# Designing a small binder for an acyl carrier protein

How do you grip a protein whose surface is crowded with negative charge? Carboxylates are comfortable in water, and a binder has to offer something in return for covering them. That is our problem with the acyl carrier protein of Faecalibaculum rodentium.

Here is the target: SRIYSTTAAFYTGLEKQLRDPGIARSCNDGTERNTDMTESIQVLIARHLDVDKAAVTETARLREDLDMDEISSMELGLAISELTGTEVSEEDMDELITVQDVMQFIQRAG

And here is the starting binder, 71 residues long, with two helices facing the target: PSEAEYEAFLAKLPDLMRFLRRNRGKLSKAEYNAYVRQFLKENAAAIEEYKRRRALKRKKKKKKKKKKKNN

A model of the two together, with the target as the first chain:
């Protein structure tokens, strides 16, 4: 008989949750969506730059105010690529100075 | 990640940045994204440790700022 009662000894690395994209998790409220996109972008930036969401204002500068470095720039660029369905280059990231610049870039790409 | 693994990551980062900047006009956006994805994937554990150490440095800066009010 089988001893595989699926004791599921593979709880190591719980990284597989990346398969569940949380940005569009069936939000059915029919309220205004423009402000949701702005807030979603601010949360995205705060997460990848590891800063307080309150610090992510539209005029905040990514490198100077939010301390973005090479690693966080790469991660943020990939996140923007996945959000917009486009490819974001190093040149694109260099031209994004403020949070507002990121918002405008996403709107134009999306 | 081991200390040797982390140090290897720190050595690779400047090389990647130099390569990307030298090839800025030559790489397609898709190629750039592929290199970045591969680098982040291959060094995920070291990057997590890098972020932890960076966050600790930020906390230490705040602590020194508080102490600097005298002497």
């Amino acid at each position: 008989s089988r001893i595989y009662s699926t004791t599921a000894a593979f709880y190591t690395g719980l990284e597989k949750q990346l398969r569940d994209p949380g940005i569009a998790r069936s939000c059915n409220d029919g309220t205004e969506r423009n402000t949701d996109m702005t807030e979603s972008i601010q949360v995205l930036i705060a997460r990848h730059l590891d800063v307080d969401k309150a610090a992510v204002t539209e005029t905040a500068r990514l490198r100077e105010d939010l301390d973005m470095d090479e690693i966080s720039s790469m991660e943020l660029g990939l996140a923007i690529s996945e959000l917009t369905g486009t490819e974001v280059s190093e040149e694109d990231m260099d031209e994004l100075i403020t949070v507002q610049d990121v918002m405008q870039f996403i709107q134009r790409a999306g | 990640p081991s200390e040797a693994e982390y140090e290897a990551f720190l050595a690779k980062l400047p090389d990647l940045m130099r390569f990307l900047r030298r090839n800025r006009g030559k790489l397609s956006k898709a190629e750039y994204n592929a290199y970045v994805r591969q680098f982040l994937k291959e060094n995920a554990a070291a990057i997590e440790e890098y972020k932890r150490r960076r966050a600790l440095k930020r906390k230490k800066k705040k602590k020194k700022k508080k102490k600097k009010k005298n002497n």

Every structure and binding effect we discuss is inferred by computation, and none is observed in an experiment. A script picks the mutations, always in the binder, and each candidate is built from and compared with the best design so far.

## 1. R24K, N33Y and Y50I

The binder's loop residue Arg24 forms salt bridges with target Glu90 and Asp94. On its second helix, Asn33 hydrogen-bonds to the backbone of target Val88, and Tyr50 to target Asp69.

For these mutations together, the model expects binding to fall sharply. Lys24 merely rests against target Glu91, Tyr33 against Leu78 and Ser81, and Ile50 against Ile71. Polar links vanish at every mutated position, which probably explains the drop, though we cannot apportion it.

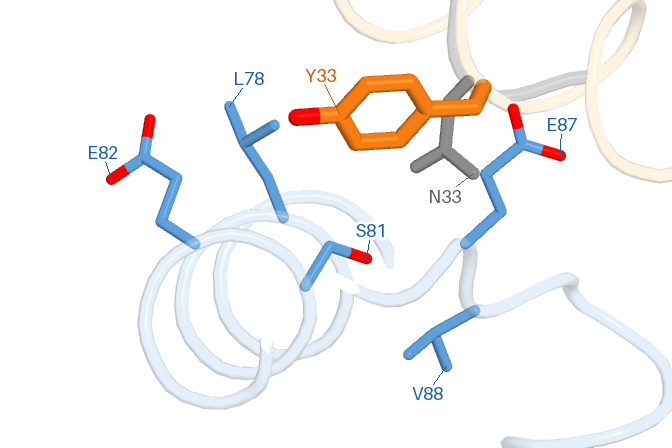
N33Y near target Leu78, Ser81 and Val88, with the old side chain gray, the new one orange and target residues blue. Here and below, any dashes link polar atoms that lie close in one sampled model; the text goes by what most predictions agree on, which may be fewer bonds.

## 2. K29A, Y32F and N33S

Let's talk about the start of the binder's second helix. Lys29 pairs with target Asp92, Tyr32 lies along target Val88, Ser89 and Glu90, and Asn33 touches target Leu78, Glu87 and Val88.

The combination is predicted to help binding, and we carry it forward. Ala29 gives up the salt bridge, Phe32 stays on Ser89 and Glu90, and Ser33 hydrogen-bonds to Glu87. Binder Arg37 now pairs with Glu87 too. Perhaps smaller side chains let this helix settle more comfortably.

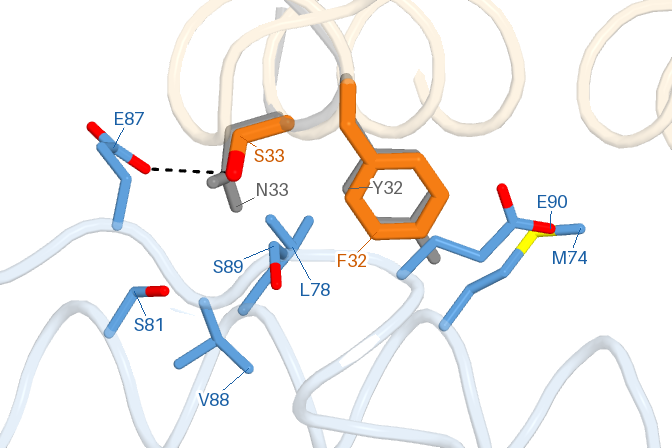
N33S and Y32F beside target Glu87, Val88, Ser89 and Glu90.

## 3. M17L

Met17, on the binder's first helix, rests against target Glu70 and Met74.

M17L, when placed in the best design so far, leaves predicted binding about where it was, so we keep methionine. Leucine touches Glu70 but no longer reaches Met74, suggesting that this particular contact is dispensable.

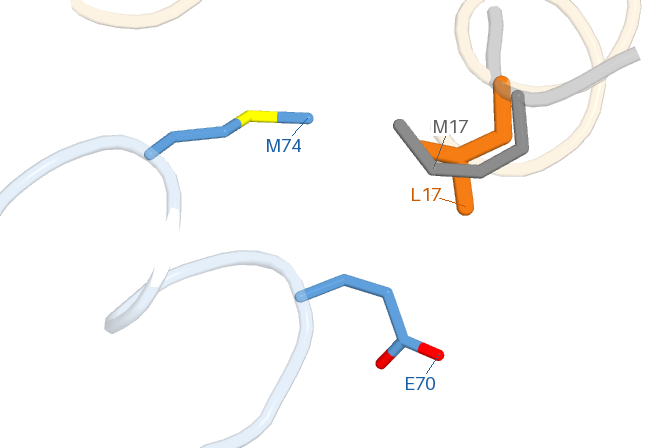
M17L beside target Glu70 and Met74.

## 4. A29R, A44K and Y50L

Binder Ala29 touches target Glu87 and Ser89, while Ala44 has no lasting contact. Tyr50 bonds to target Asp69 and leans on Ile71.

With these mutations in place, the binder is predicted to underperform the best design so far by a wide margin. Arg29 gains a salt bridge to target Asp92 and Lys44 finds no partner. Leu50 only grazes Ile71, and binder Arg54 loses its bonds to target Asp67. Removing the tyrosine is again a suspect.

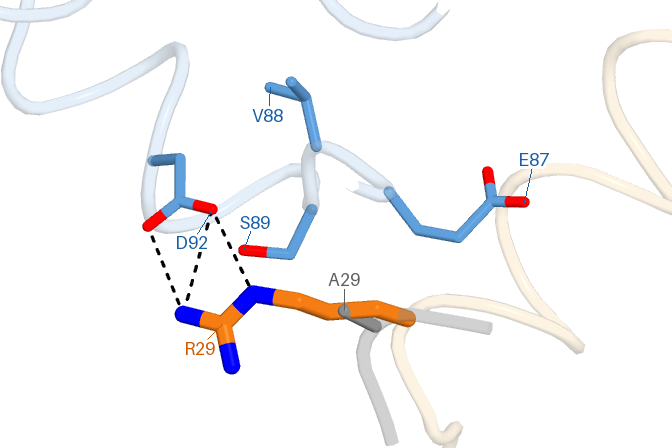
A29R near target Glu87, Ser89 and Asp92.

## 5. F9Y, E48S and R58N

Phe9, on the binder's first helix, covers target Ile71. On the second, Glu48 has no steady partner, while Arg58 pairs with target Asp67 and bonds to the backbone of Asp50.

With this set, computed binding weakens greatly. Tyr9 still covers Ile71 and Ser48 remains unengaged, but Asn58 loses hold of the target. Its short, neutral side chain could be responsible, as could the new hydroxyl beside a greasy isoleucine.

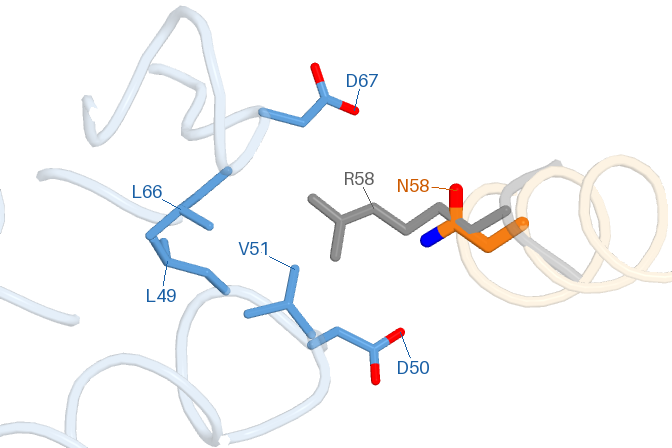
R58N near target Asp50 and Asp67.

## 6. F32W, S33E and R37D

Binder Phe32 lies on target Ser89 and Glu90. Ser33 and Arg37 both engage target Glu87, and Arg37 also touches Leu78.

My guess, following the model, is that these mutations weaken binding severely. No reliable arrangement of the complex emerges, so we cannot read new contacts. Placing acids beside Glu87 plausibly causes repulsion, and tryptophan may add crowding.

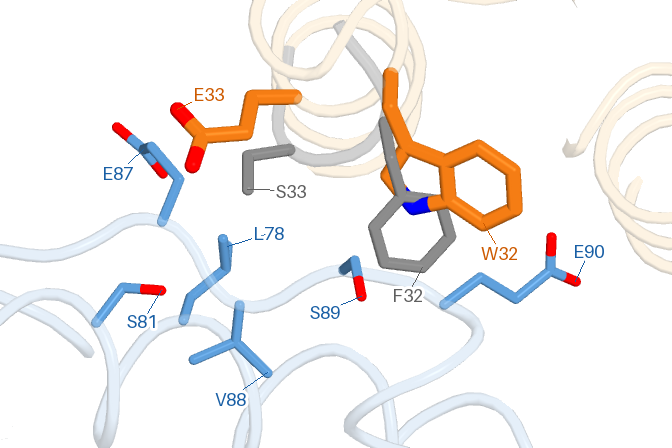
F32W and S33E, with the variant laid onto the earlier design's pose, near target Glu87, Ser89 and Glu90.

## 7. F32L

Now binder Phe32 changes alone, at its seat on target Ser89 and Glu90.

For F32L, the model expects binding to fall. Leucine makes no lasting contact, and the neighboring binder loop loses links from Arg24 to target Asp94 and from Gly25 to Glu91. The broad, flat ring appears to support this whole corner in a way leucine cannot.

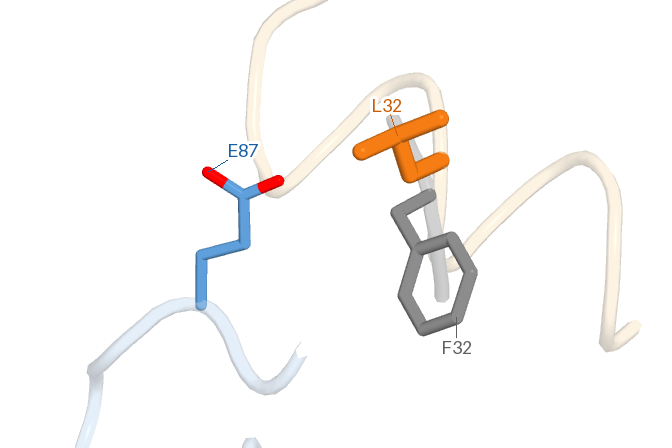
F32L near target Glu87, with the old binder laid onto the new pose.

## 8. R24E, A55W and R58L

Let's talk about both ends of the interface. Binder Arg24 pairs with target Glu91 and Asp94. Far away, Ala55 brushes target Asp50, and Arg58 pairs with Asp67.

These mutations are predicted to hurt binding badly. Glu24 puts negative charge beside Glu91, Trp55 still only brushes Asp50, and Leu58 touches Asp67 with no charge to offer. Binder Arg21 picks up Asp94, but the lost charge pairing likely outweighs that.

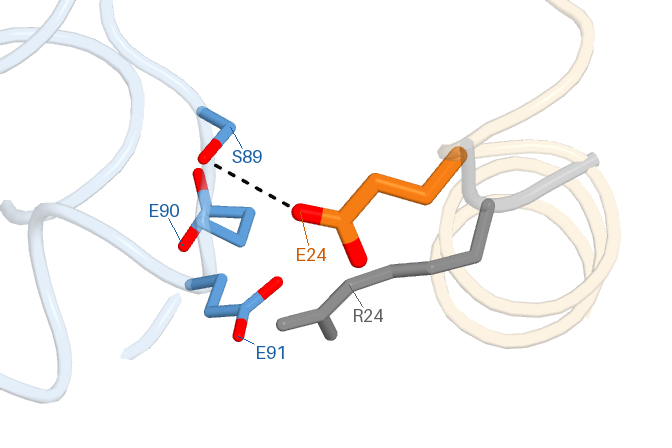
R24E near target Glu90 and Glu91, with the old binder laid onto the new pose.

## 9. A30K, V36F and E48Q

Binder Val36 sits on the hydrophobic target residues Met74 and Leu78. Ala30 grazes target Glu87, and Glu48 has no regular contact.

This trio, when placed in the best design so far, shifts predicted binding very unfavorably. Lys30 and Gln48 find no partners, while Phe36 trades Leu78 for target Glu75. The binder moves, and its loop loses bonds to target Glu91 and Asp94. The ring may be too bulky here.

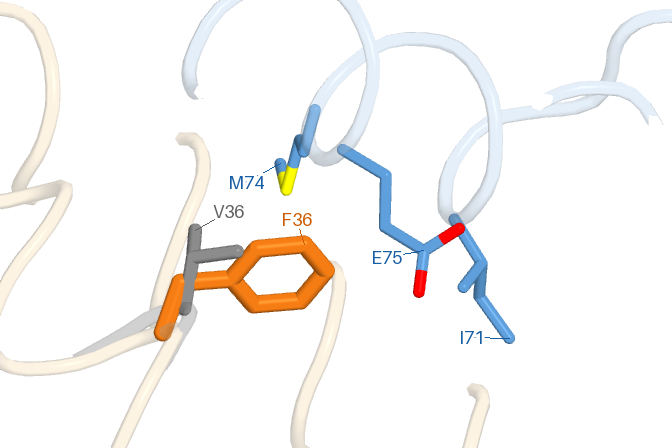
V36F near target Met74 and Glu75, with the old binder laid onto the new pose.

## 10. F39Q, K41E and K51R

On the binder's second helix, Phe39 lightly touches target Ile71 and Met74, Lys41 has no steady partner, and Lys51 pairs with target Glu75.

With these in place, the binder is expected to fall far behind the best design so far. The model cannot place it with confidence, so contacts offer no explanation. Losing a hydrophobic ring and adding an acid against an acidic target are both plausible causes.

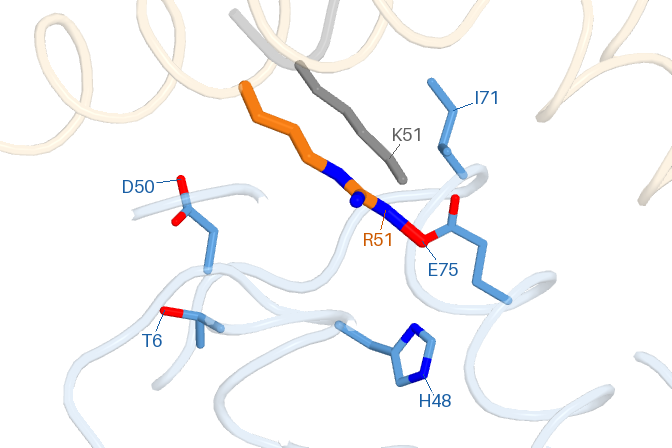
K51R with target Ile71 and Glu75.

## 11. L20M, A29I and A30M

Leu20, on the binder's first helix, just reaches target Glu90. Ala29 rests on target Glu87 and Ser89, and Ala30 brushes Glu87.

With these mutations, modelled binding weakens substantially. Met20 remains marginal, Ile29 lands on target Thr86 and Glu87, and Met30 goes unengaged. The binder shifts, pulling its Phe32 off Glu90. Extra bulk at the start of the helix may disturb the fit.

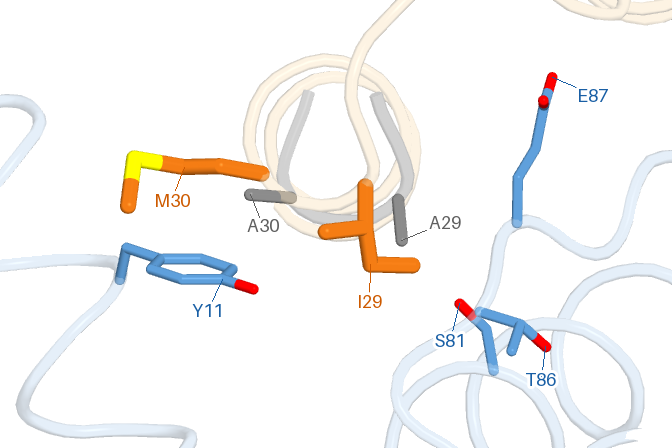
A29I and A30M near target Thr86 and Glu87, with the old binder laid onto the new pose.

## 12. L20F

Here the only change is at binder Leu20, with its glancing contact to target Glu90.

My guess, from the prediction, is that L20F strengthens binding, and it joins the best design so far. Phenylalanine also only grazes Glu90, so the contacts do not explain the gain. It might improve packing within the binder.

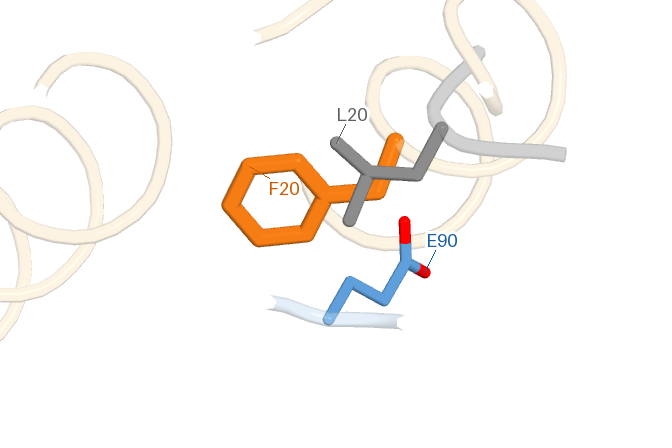
L20F beside target Glu90.

## 13. Y6F, R24A and S33N

Binder Tyr6 has no lasting target contact, Arg24 pairs with target Glu91 and Asp94, and Ser33 bonds to target Glu87.

For this candidate, the model expects binding to fall steeply. Asn33 keeps Glu87 and regains target Leu78 and Val88, but neither Phe6 nor Ala24 engages the target, and the binder shifts. Binder Arg21 reaches Asp94 but also approaches the like-charged target Arg63. Losing Arg24 probably contributes.

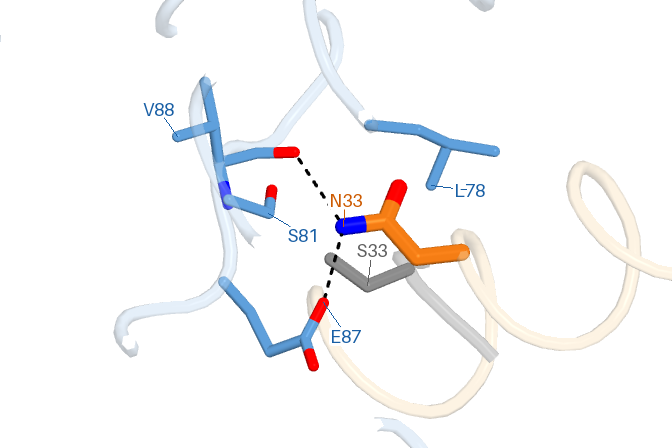
S33N near target Leu78, Glu87 and Val88.

## 14. R24E

Let's talk about reversing the charge of binder Arg24 alone, opposite its target partners Glu91 and Asp94.

This is predicted to hurt binding. The salt bridges disappear, and Glu24 sits near the like-charged Asp94. With the mutation isolated, we have our most direct evidence that arginine suits this acidic patch.

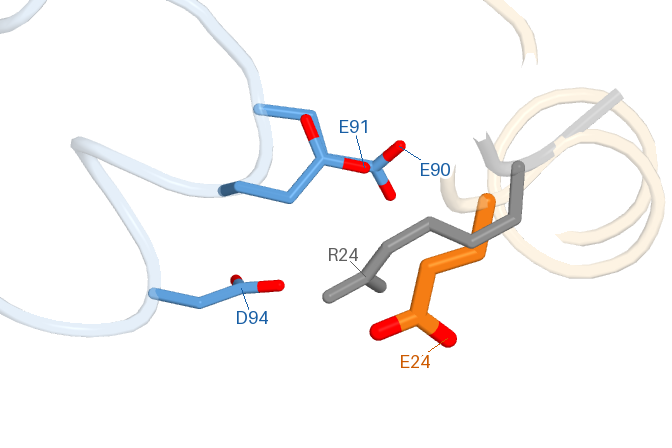
R24E facing target Glu90, Glu91 and Asp94.

## 15. F39N

In the best design so far, binder Phe39 rests on target Met74.

F39N, when placed there, shifts computed binding strongly for the worse. Asparagine makes no steady contact, and binder Leu40 and Ile47 also lose target Met74 and Ile71, respectively. The ring seems to hold together a hydrophobic cluster that a small amide cannot sustain.

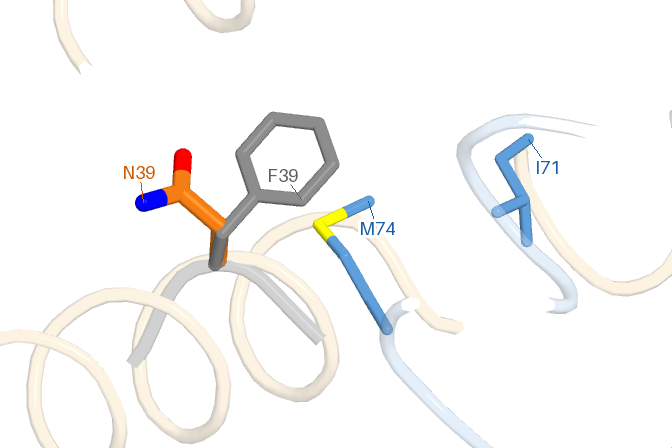
F39N near target Ile71 and Met74.

## 16. R54K, R58Q and N71Q

Binder Arg54 pairs with target Asp67 and Asp69, and Arg58 with target Asp50 and Asp67. The binder's terminal Asn71 has no steady partner.

With these in place, the binder is predicted to roughly match the best design so far, which we retain. Lys54 keeps the Asp69 salt bridge, Gln58 hydrogen-bonds to Asp67, and Gln71 stays free. Long polar side chains apparently suffice here, even with less charge.

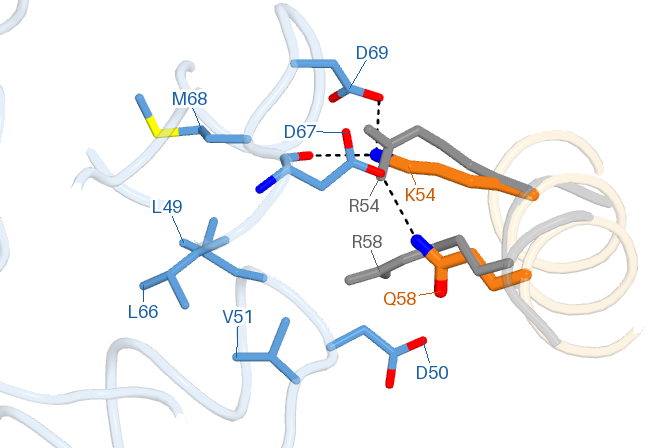
R54K and R58Q near target Asp50, Asp67 and Asp69.

## 17. Y50R

Binder Tyr50 hydrogen-bonds to target Asp69 while lying against both it and target Ile71.

With Y50R, predicted binding weakens. Arginine forms a salt bridge with Asp69 and still touches Ile71, but the binder shifts. Tyrosine's rigid ring and hydroxyl probably serve this mixed greasy and acidic spot better than a flexible cation does.

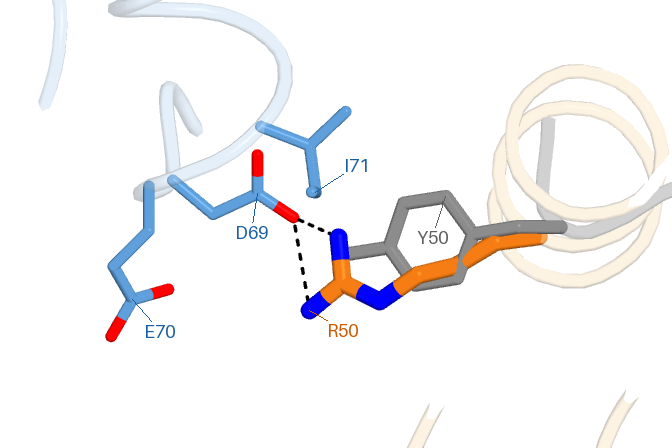
Y50R near target Asp69 and Ile71, with the old binder laid onto the new pose.

## 18. V36I, K57R and K59Y

Binder Val36 contacts target Met74 and Leu78. Further along the helix, Lys57 and Lys59 have no lasting target partners.

My guess, guided by the model, is that these mutations strengthen binding, and we keep them. Ile36 touches the same residues, while Arg57 and Tyr59 remain unengaged. The binder shifts and sheds some contacts, including the bond from its Arg54 to the backbone of target Asp67. Isoleucine may fill the space better, but its contribution is not isolated.

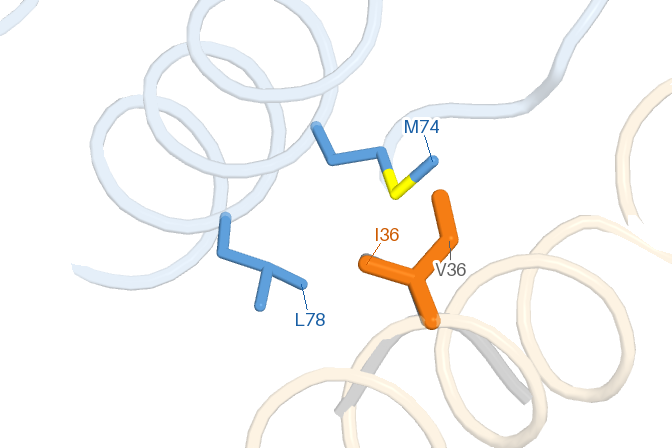
V36I against target Met74 and Leu78.

## What this target wants

Candidate 18 is the best overall, carrying L20F, K29A, Y32F, N33S, V36I, K57R and K59Y. Its modelled interface is confident, and it is predicted to bind far better than the starting design.

Here is its sequence: PSEAEYEAFLAKLPDLMRFFRRNRGKLSAAEFSAYIRQFLKENAAAIEEYKRRRALRRYKKKKKKKKKKNN

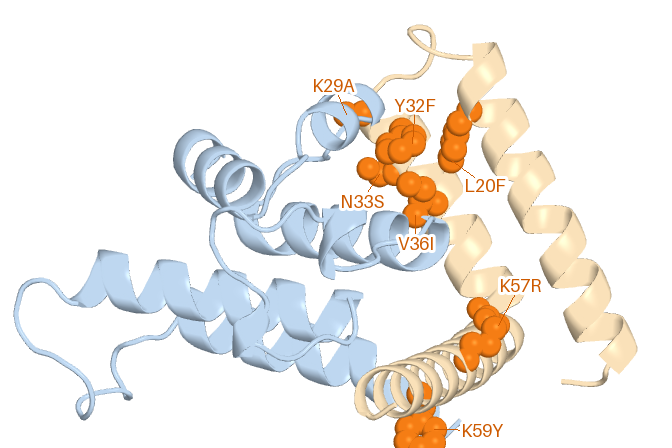
The final complex, with the target pale blue, the binder pale orange and side chains that differ from the start as orange spheres.

The predictions favor a hydrophobic center over target Ile71, Met74 and Leu78, built from binder Phe9, Leu13, Leu16, Met17, Ile36, Phe39, Leu40 and Ile47. Aromatic rings are preferred at binder positions 20, 32, 39 and 50, with the hydroxyl of Tyr50 reaching target Asp69.

Around that center, they favor well-placed positive charge: binder Arg24 for target Glu91 and Asp94, Arg37 for Glu82 and Glu87, and Lys51 for Glu75. Binder positions 54 and 58 tolerate some variety among long polar side chains that reach target Asp69 and Asp67. Small residues at 29, 30 and 33 also look preferable, though that evidence comes from combined mutations.

The predictions argue against acids facing the target's carboxylates, against giving up those rings and, more tentatively, against large side chains at binder positions 29, 30 and 36. Even on this acidic target, they favor a new salt bridge only where the surrounding fit survives.